The target is the cyclin-dependent kinases regulatory subunit.

Target sequence: MAANPAAGKDVNHKLEEYIEKIHYSDRYSDDDYEYRHVILPKQLLKMVPKQFFNDDDSGTLRLLAEPEWRGIGITQSLGWEHYEVHAPEPHVLLFRRPKDFVAPPQHTNRPKEAAPRRK

Starting binder sequence: SEEEERMAARRILKNMKAKLRRIGRAVFRISSESERNYRVVRRLRALLRAEGFNFEVRVEGDKIVVILRRPRSR

Predicted starting complex, target first:
């Protein structure tokens, strides 16, 4: 089968570079939730759709649904919620997850053959 | 970075103050296995002291625990 390495490769490479620069804080918790903050590099923030920003004059991101923040390139496990706008720094997203969250089961009863997977 | 550590401390303080207002107590936990986290907690303690909060810091297993309580009347 023919590979198609050319047309989207340079765009994906720059996006992957910016995504690699996303900073994920250590988690912290209270009795109810785990928390973390995620810091986008400025180049990635410039690529965020305008509709993801509040339409006030604050310059901050609105609360994003899971598909929206995953679409920006944020990678984290299930159950995390973008729960509060961080007004002082618009490139910072604040996440929480209930401490009693149970992830859906993985498909573990099917043997996984070793396949070569690129990062 | 030093700037990210300051932001983390201020962020945690804001979350703890919101919890304190709602239920009169706030507890914060972060891993004790990171020197960065001790620096964040040091900054948090300085902020809490500067604002006059009654708080306690202890290590429980692999967590640093900060407990914030409503000030008592005199």
């Amino acid at each position: 089968m023919a590979a198609n390495p050319a047309a989207g490769k340079d765009v994906n490479h720059k996006l992957e570079e910016y995504i690699e620069k996303i900073h994920y804080s250590d988690r912290y918790s209270d009795d109810d939730y785990e928390y973390r903050h995620v810091i986008l590099p400025k180049q990635l923030l410039k690529m965020v759709p305008k509709q993801f920003f509040n339409d006030d004059d604050s310059g901050t991101l609105r609360l994003l649904a899971e598909p929206e923040w995953r679409g920006i390139g944020i990678t984290q496990s299930l159950g995390w919620e973008h729960y509060e706008v961080h007004a002082p720094e618009p490139h910072v997203l604040l996440f929480r997850r209930p401490k009693d969250f149970v992830a859906p089961p993985q498909h573990t009863n099917r043997p996984k053959e070793a396949a070569p997977r690129r990062k | 970075s030093e700037e990210e550590e300051r932001m983390a401390a201020r962020r945690i303080l804001k979350n703890m103050k919101a919890k304190l207002r709602r239920i009169g107590r706030a507890v914060f936990r972060i891993s004790s296995e990171s020197e960065r986290n001790y620096r964040v907690v040091r900054r948090l303690r300085a902020l809490l002291r500067a604002e006059g909060f009654n708080f306690e810091v202890r290590v429980e297993g692999d967590k640093i625990v900060v407990i914030l309580r409503r000030p008592r009347s005199r």

All structures and outcomes here are computed predictions, not laboratory measurements.

## Step 1: positions 7 and 29

Once M7→E + R29→M is in the sequence, predicted affinity is far lower, so the starting binder remains the reference, the design each step builds on. Binder M7 rests against target H37, I39 and V92, while binder R29 forms a backbone hydrogen bond with target S29 and a salt bridge with D31. The variant cannot be placed reliably, but burying glutamate against hydrophobic side chains is plausibly costly.

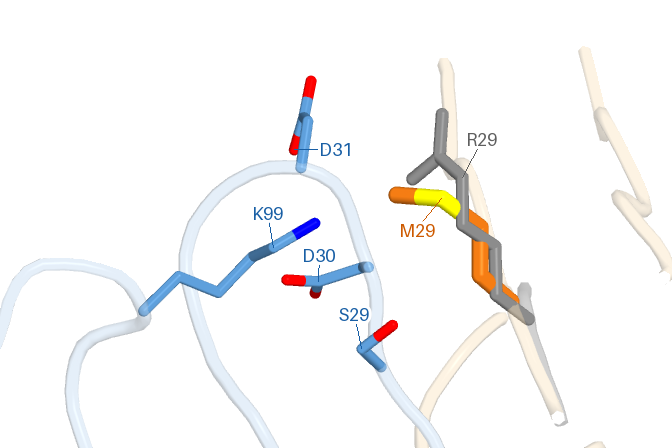
R29→M near target S29, D31 and K99, with the old side chain gray, the new one orange and target residues blue. Dashes in these pictures mark polar contacts in a single prediction; the text goes by what most predictions agree on, which may be fewer bonds.

## Step 2: positions 11 and 15

R11→H + N15→F leaves the binder's predicted hold looser than the reference's. Binder R11 pairs with target E84 and lies against H86 and L94, and binder N15 hydrogen-bonds to target Y83. Phenylalanine cannot supply that hydrogen bond, though without a dependable structure the cause stays open.

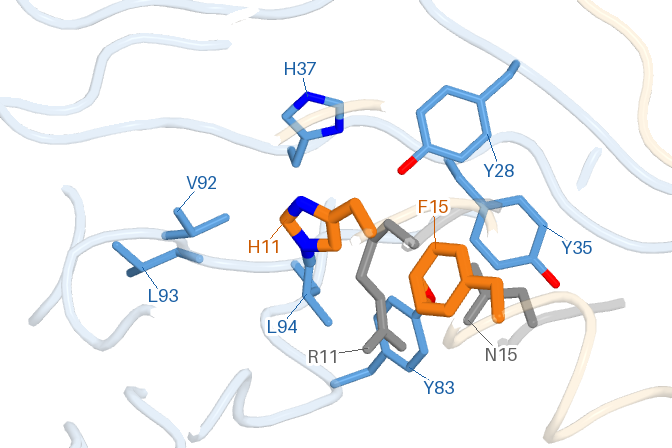
R11→H + N15→F near target Y28, Y35, Y83 and L94.

## Step 3: positions 27 and 28

With V27→R + F28→H, computed affinity worsens greatly. Binder V27 only grazes the target, whereas F28 sits against target Y28. The variant's placement is uncertain, but a more polar histidine may be a poorer partner for that ring.

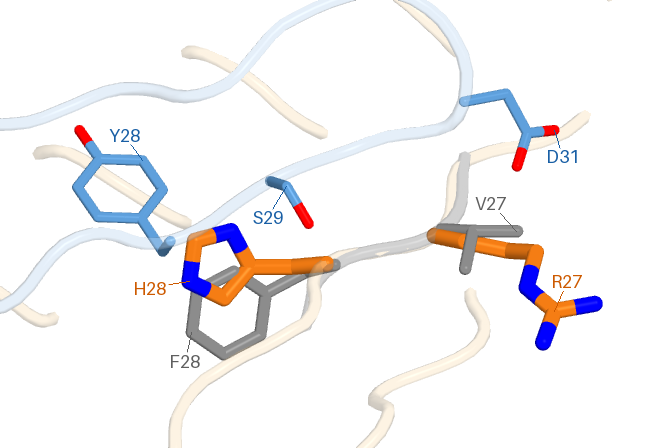
V27→R + F28→H, overlaid on the reference pose, near target Y28, S29 and D31.

## Step 4: positions 23 and 28

Once I23→R + F28→I is in place, predicted affinity is far higher, and this becomes the reference. Binder I23 has no stable contact, but arginine reaches target D32 to form a salt bridge, while binder I28 keeps the packing against target Y28. A positive charge should suit this acidic loop, although either mutation could contribute.

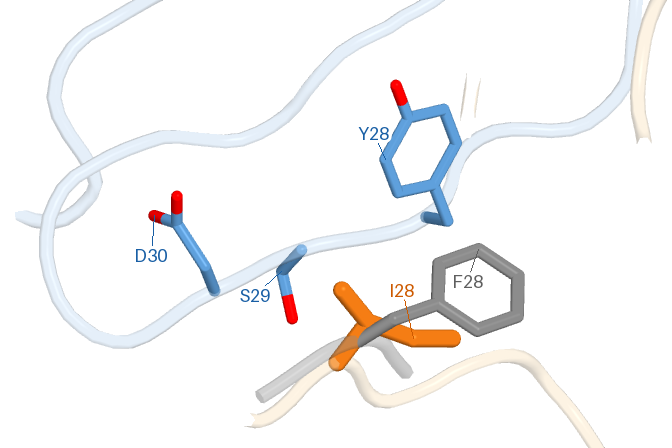
F28→I beside target Y28, S29 and D30.

## Step 5: positions 23 and 28

R23→Q + I28→F leaves the modelled hold far looser. Neutral glutamine only brushes target D32, and the restored phenylalanine still meets target Y28. This largely reverses the previous step, again without separating charge from shape.

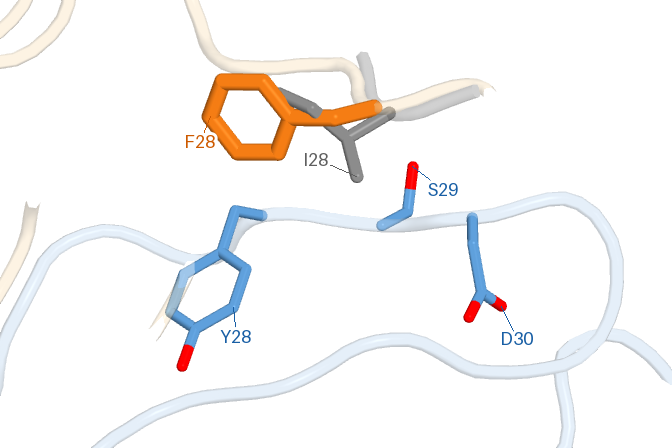
I28→F beside target Y28, S29 and D30.

## Step 6: positions 4 and 12

With E4→V + I12→S, expected affinity worsens sharply. In the reference, binder E4 touches target H23 and I39 and hydrogen-bonds to H37, while binder I12 leans on target Y28. No trustworthy pose emerges, but valine cannot make that hydrogen bond, and serine offers little nonpolar surface.

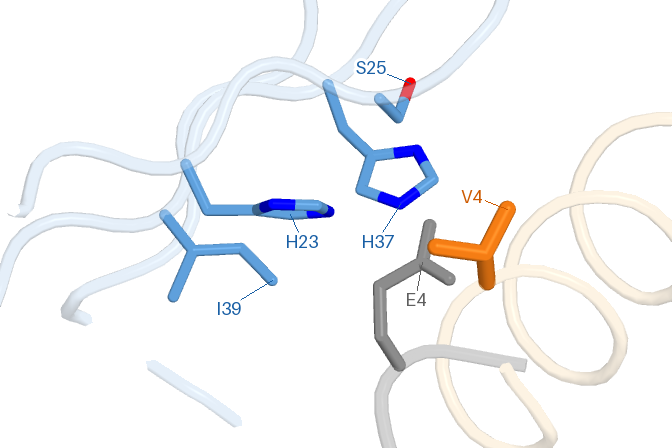
E4→V near target H23, H37 and I39.

## Step 7: positions 4 and 36

Once E4→Q + R36→K is introduced, predicted affinity is lower. Binder Q4 still touches target H23 and I39 but loses the hydrogen bond to H37, which may explain the drop. Binder residue 36 makes only glancing contact either way.

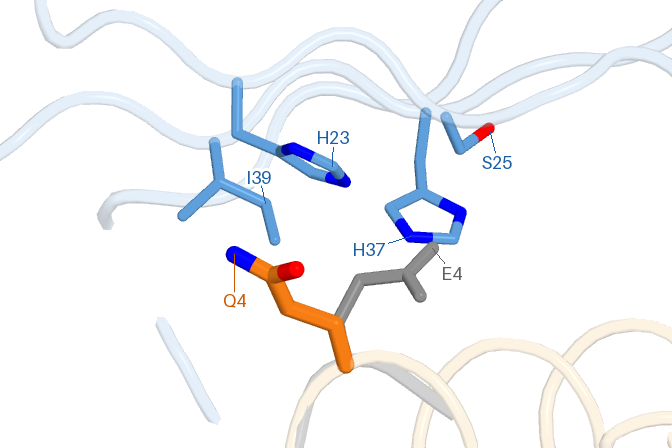
E4→Q near target H23, H37 and I39.

## Step 8: positions 28 and 36

I28→L + R36→Q loosens the computed hold. Leucine still meets target Y28, and glutamine gives up only faint contacts with target S25, D26 and H37. The contacts do not clearly explain the loss.

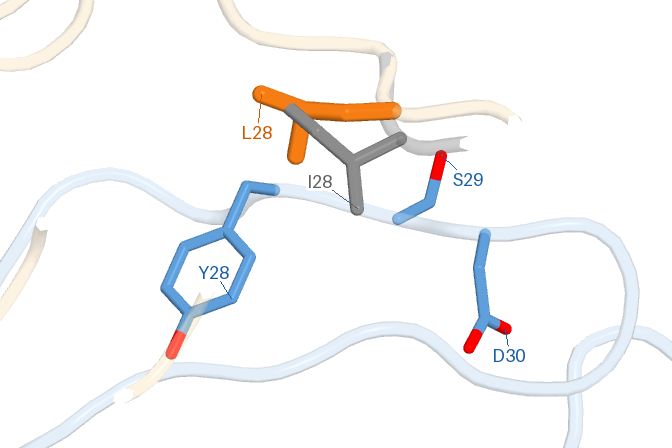
I28→L beside target Y28, S29 and D30.

## Step 9: positions 8 and 12

With A8→P + I12→M, modelled affinity worsens greatly. Binder P8 meets target H37 more fully than alanine, and binder M12 stays against target Y28. Elsewhere, binder R36 gains a salt bridge to target D26, while binder E4 loses target I39. Proline lacks the backbone NH that a helix relies on, so strain in the first helix is a likely cost.

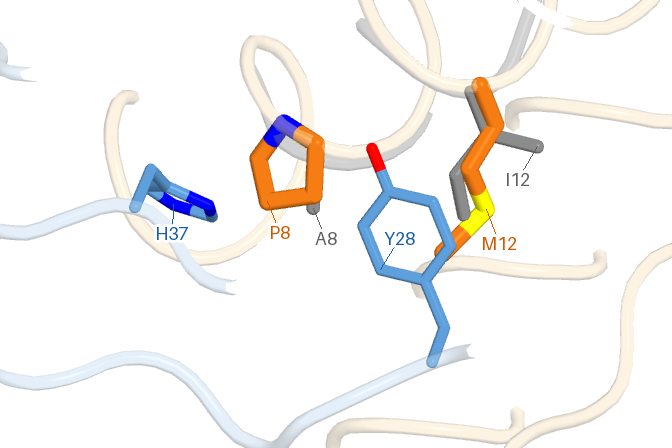
A8→P + I12→M beside target Y28 and H37.

## Step 10: positions 27 and 36

Once V27→H + R36→K is in the sequence, expected affinity is far lower. Binder V27 merely skims target S29 through D31, and binder R36 is similarly peripheral. Those contacts explain little, and the variant has no reliable pose.

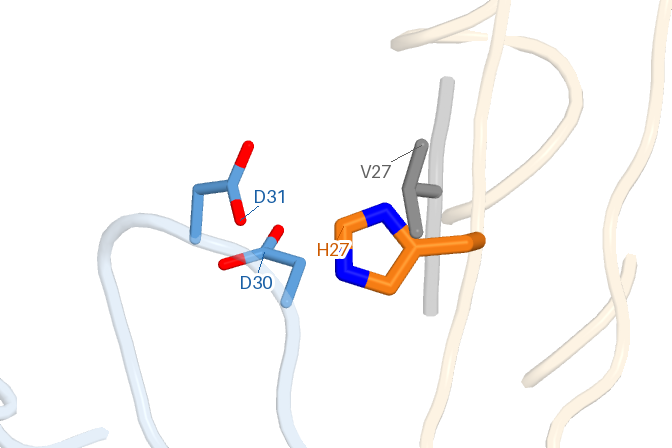
V27→H near target D30 and D31.

## Step 11: positions 12 and 29

I12→W + R29→Q leaves the predicted hold much looser. Binder I12 fits against target Y28, where tryptophan may be too bulky, and glutamine cannot keep the salt bridge to target D31. With the new complex uncertain, neither explanation is established.

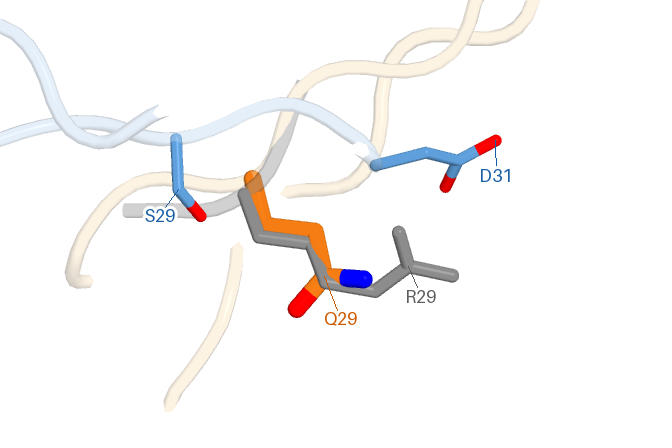
R29→Q beside target S29 and D31.

## Step 12: positions 7 and 8

With M7→L + A8→F, computed affinity improves, and both mutations enter the reference. Binder L7 keeps methionine's contacts with target H37, I39 and V92 and adds H86. Where alanine hardly reaches target H37, binder F8 spreads across target S25, D26, Y28 and H37. The ring probably fills unused space, though leucine may share the credit.

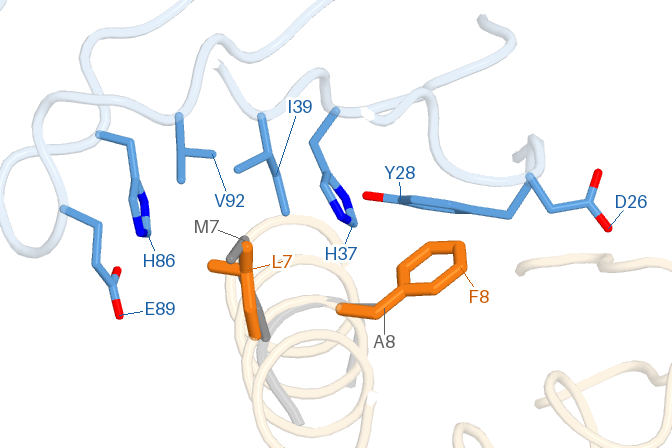
M7→L + A8→F among target Y28, H37, I39, H86 and V92.

## Step 13: positions 14 and 23

Once K14→L + R23→Q is in place, predicted affinity is far lower. Binder K14 and R23 form salt bridges with target E84 and D32 respectively, and neither replacement keeps a lasting contact. Long, positive side chains appear useful for reaching these acidic loops.

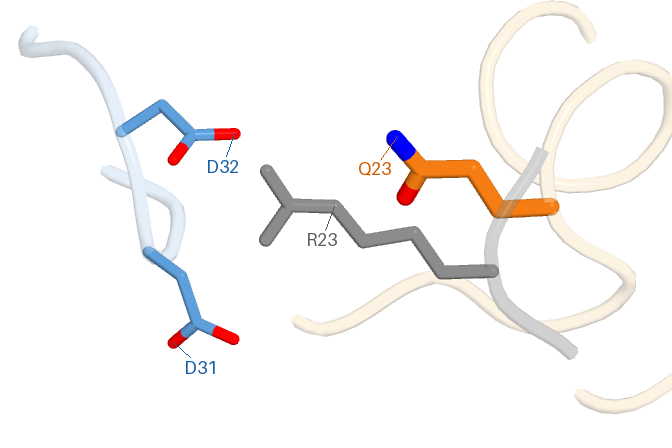
R23→Q near target D31 and D32.

## Step 14: positions 11 and 29

R11→L + R29→E tightens the modelled hold, giving a new reference. Binder L11 gives up the salt bridge to target E84 but keeps H86 and L94 and adds H37, suggesting that nonpolar packing suffices here. Binder E29 retains the backbone hydrogen bond to target S29, shedding both the salt bridge to D31 and a like-charge approach to K99.

Nearby, binder K14 gains a hydrogen bond to target H86, while binder E4 and L7 lose contact with target I39 and H86 respectively. A salt bridge can thus be expendable, perhaps because stripping water from its charges offsets their attraction.

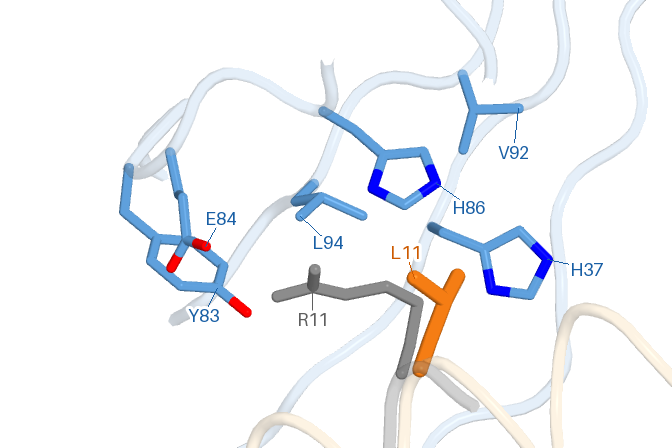
R11→L among target H37, E84, H86 and L94.

## Step 15: positions 7 and 15

With L7→K + N15→I, expected affinity worsens sharply. Binder K7 gains a salt bridge to target E89 but leaves V92. Binder I15 lies against target Y28 and Y35 without asparagine's hydrogen bonds to Y28 and Y83. The new charge pair apparently cannot repay these losses.

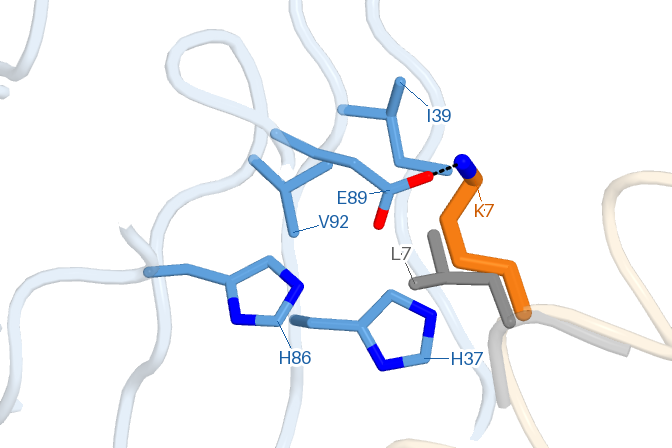
L7→K near target I39, E89 and V92.

## Step 16: positions 15 and 54

Once N15→E + N54→P is introduced, predicted affinity is about unchanged, and the reference stays. Binder E15 keeps a hydrogen bond to target Y83 and nestles among Y28, Y35 and Y83, but approaches the negative E84. That repulsion may offset gains, including a new salt bridge from binder R23 to target D31. Binder residue 54 has no stable contact in either form.

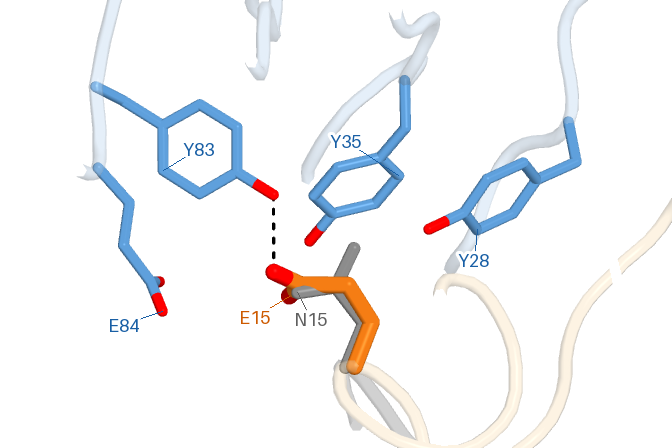
N15→E among target Y28, Y35, Y83 and E84.

## Step 17: positions 15 and 30

N15→L + I30→D leaves the computed hold far looser. Leucine touches target Y28 and Y35 but forfeits asparagine's hydrogen bonds. Aspartate scarcely reaches target Y28, and binder I28 also loses that ring, so both polar and hydrophobic losses probably count.

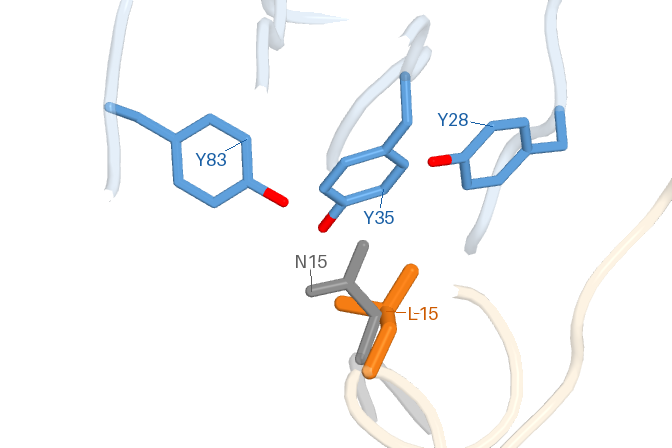
N15→L among target Y28, Y35 and Y83.

## Step 18: positions 23 and 28

With R23→K + I28→Y, modelled affinity is roughly maintained, and the reference is kept. Lysine, though positive, loses the salt bridge to target D32. The binder's new tyrosine covers target Y28, S29, D30 and Y35 and hydrogen-bonds to D30, which may compensate.

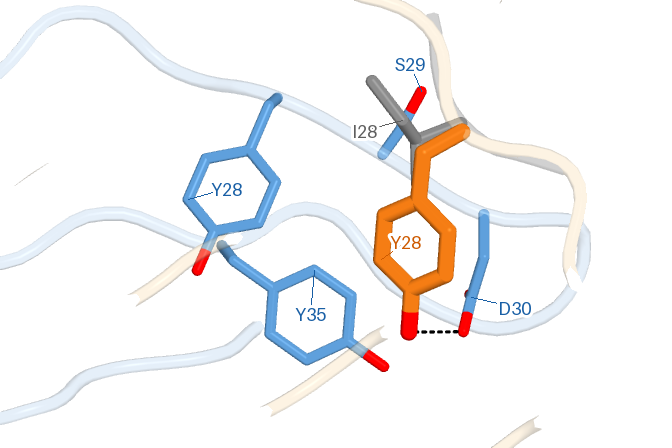
I28→Y beside target Y28, S29, D30 and Y35.

## Step 19: positions 30 and 47

Once I30→A + L47→R is in the sequence, predicted affinity is far lower. Alanine hardly reaches target Y28, where isoleucine packs. Binder F8 also trades target D26 and Y28 for I39, and binder N37 loses its hydrogen bond to target D26. Binder residue 47 makes no regular target contact, so any effect there may act through the fold.

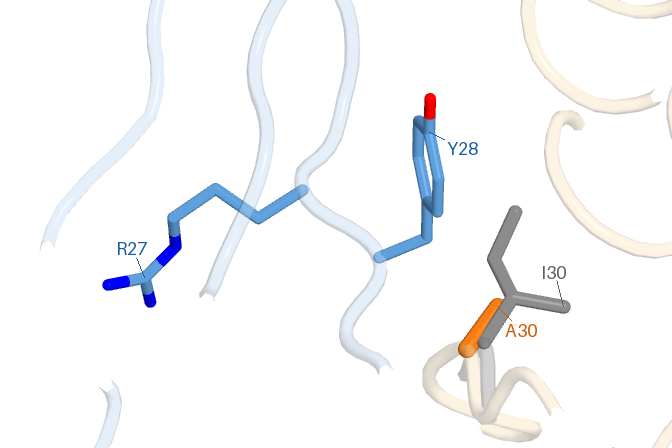
I30→A near target R27 and Y28.

## What the predictions favor

The best design carries M7→L + A8→F + R11→L + I23→R + F28→I + R29→E, from steps 4, 12 and 14. Its interface is confidently modelled, and its predicted binding is far stronger than the starting binder's.

Final sequence: SEEEERLFARLILKNMKAKLRRRGRAVIEISSESERNYRVVRRLRALLRAEGFNFEVRVEGDKIVVILRRPRSR

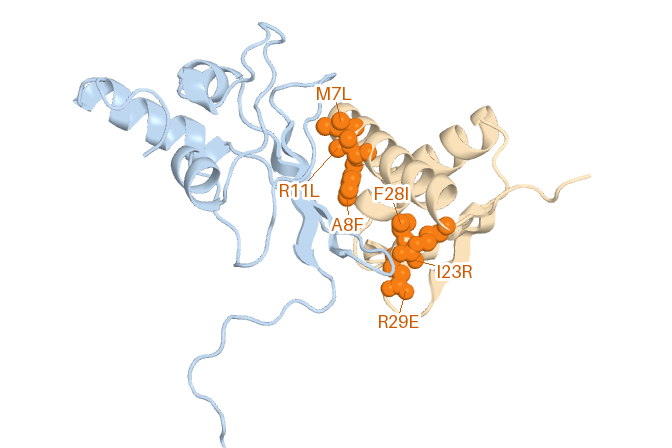
The final complex, with the target pale blue, the binder pale orange and side chains that differ from the start as orange spheres.

Because mutations come in pairs, individual preferences are inferences. The predictions favor a hydrophobic face on the binder's first helix, with L7, F8 and L11 covering the target surface around H37, I39, V92 and L94. Target Y28 is a hub, surrounded by binder F8, I12, I28 and I30. Binder position 15 suits a polar side chain that hydrogen-bonds to target Y83.

Around this core, the models favor binder K14 facing target E84, and binder K19 and R23 facing the target's D30 to D32 loop. Binder position 29 bonds to target S29 through its backbone and need not be positive.

The predictions disfavor charge at binder position 7, proline within the first helix, hydrophobic residues at 15, glutamine at 23, and small or charged replacements for isoleucine at 30.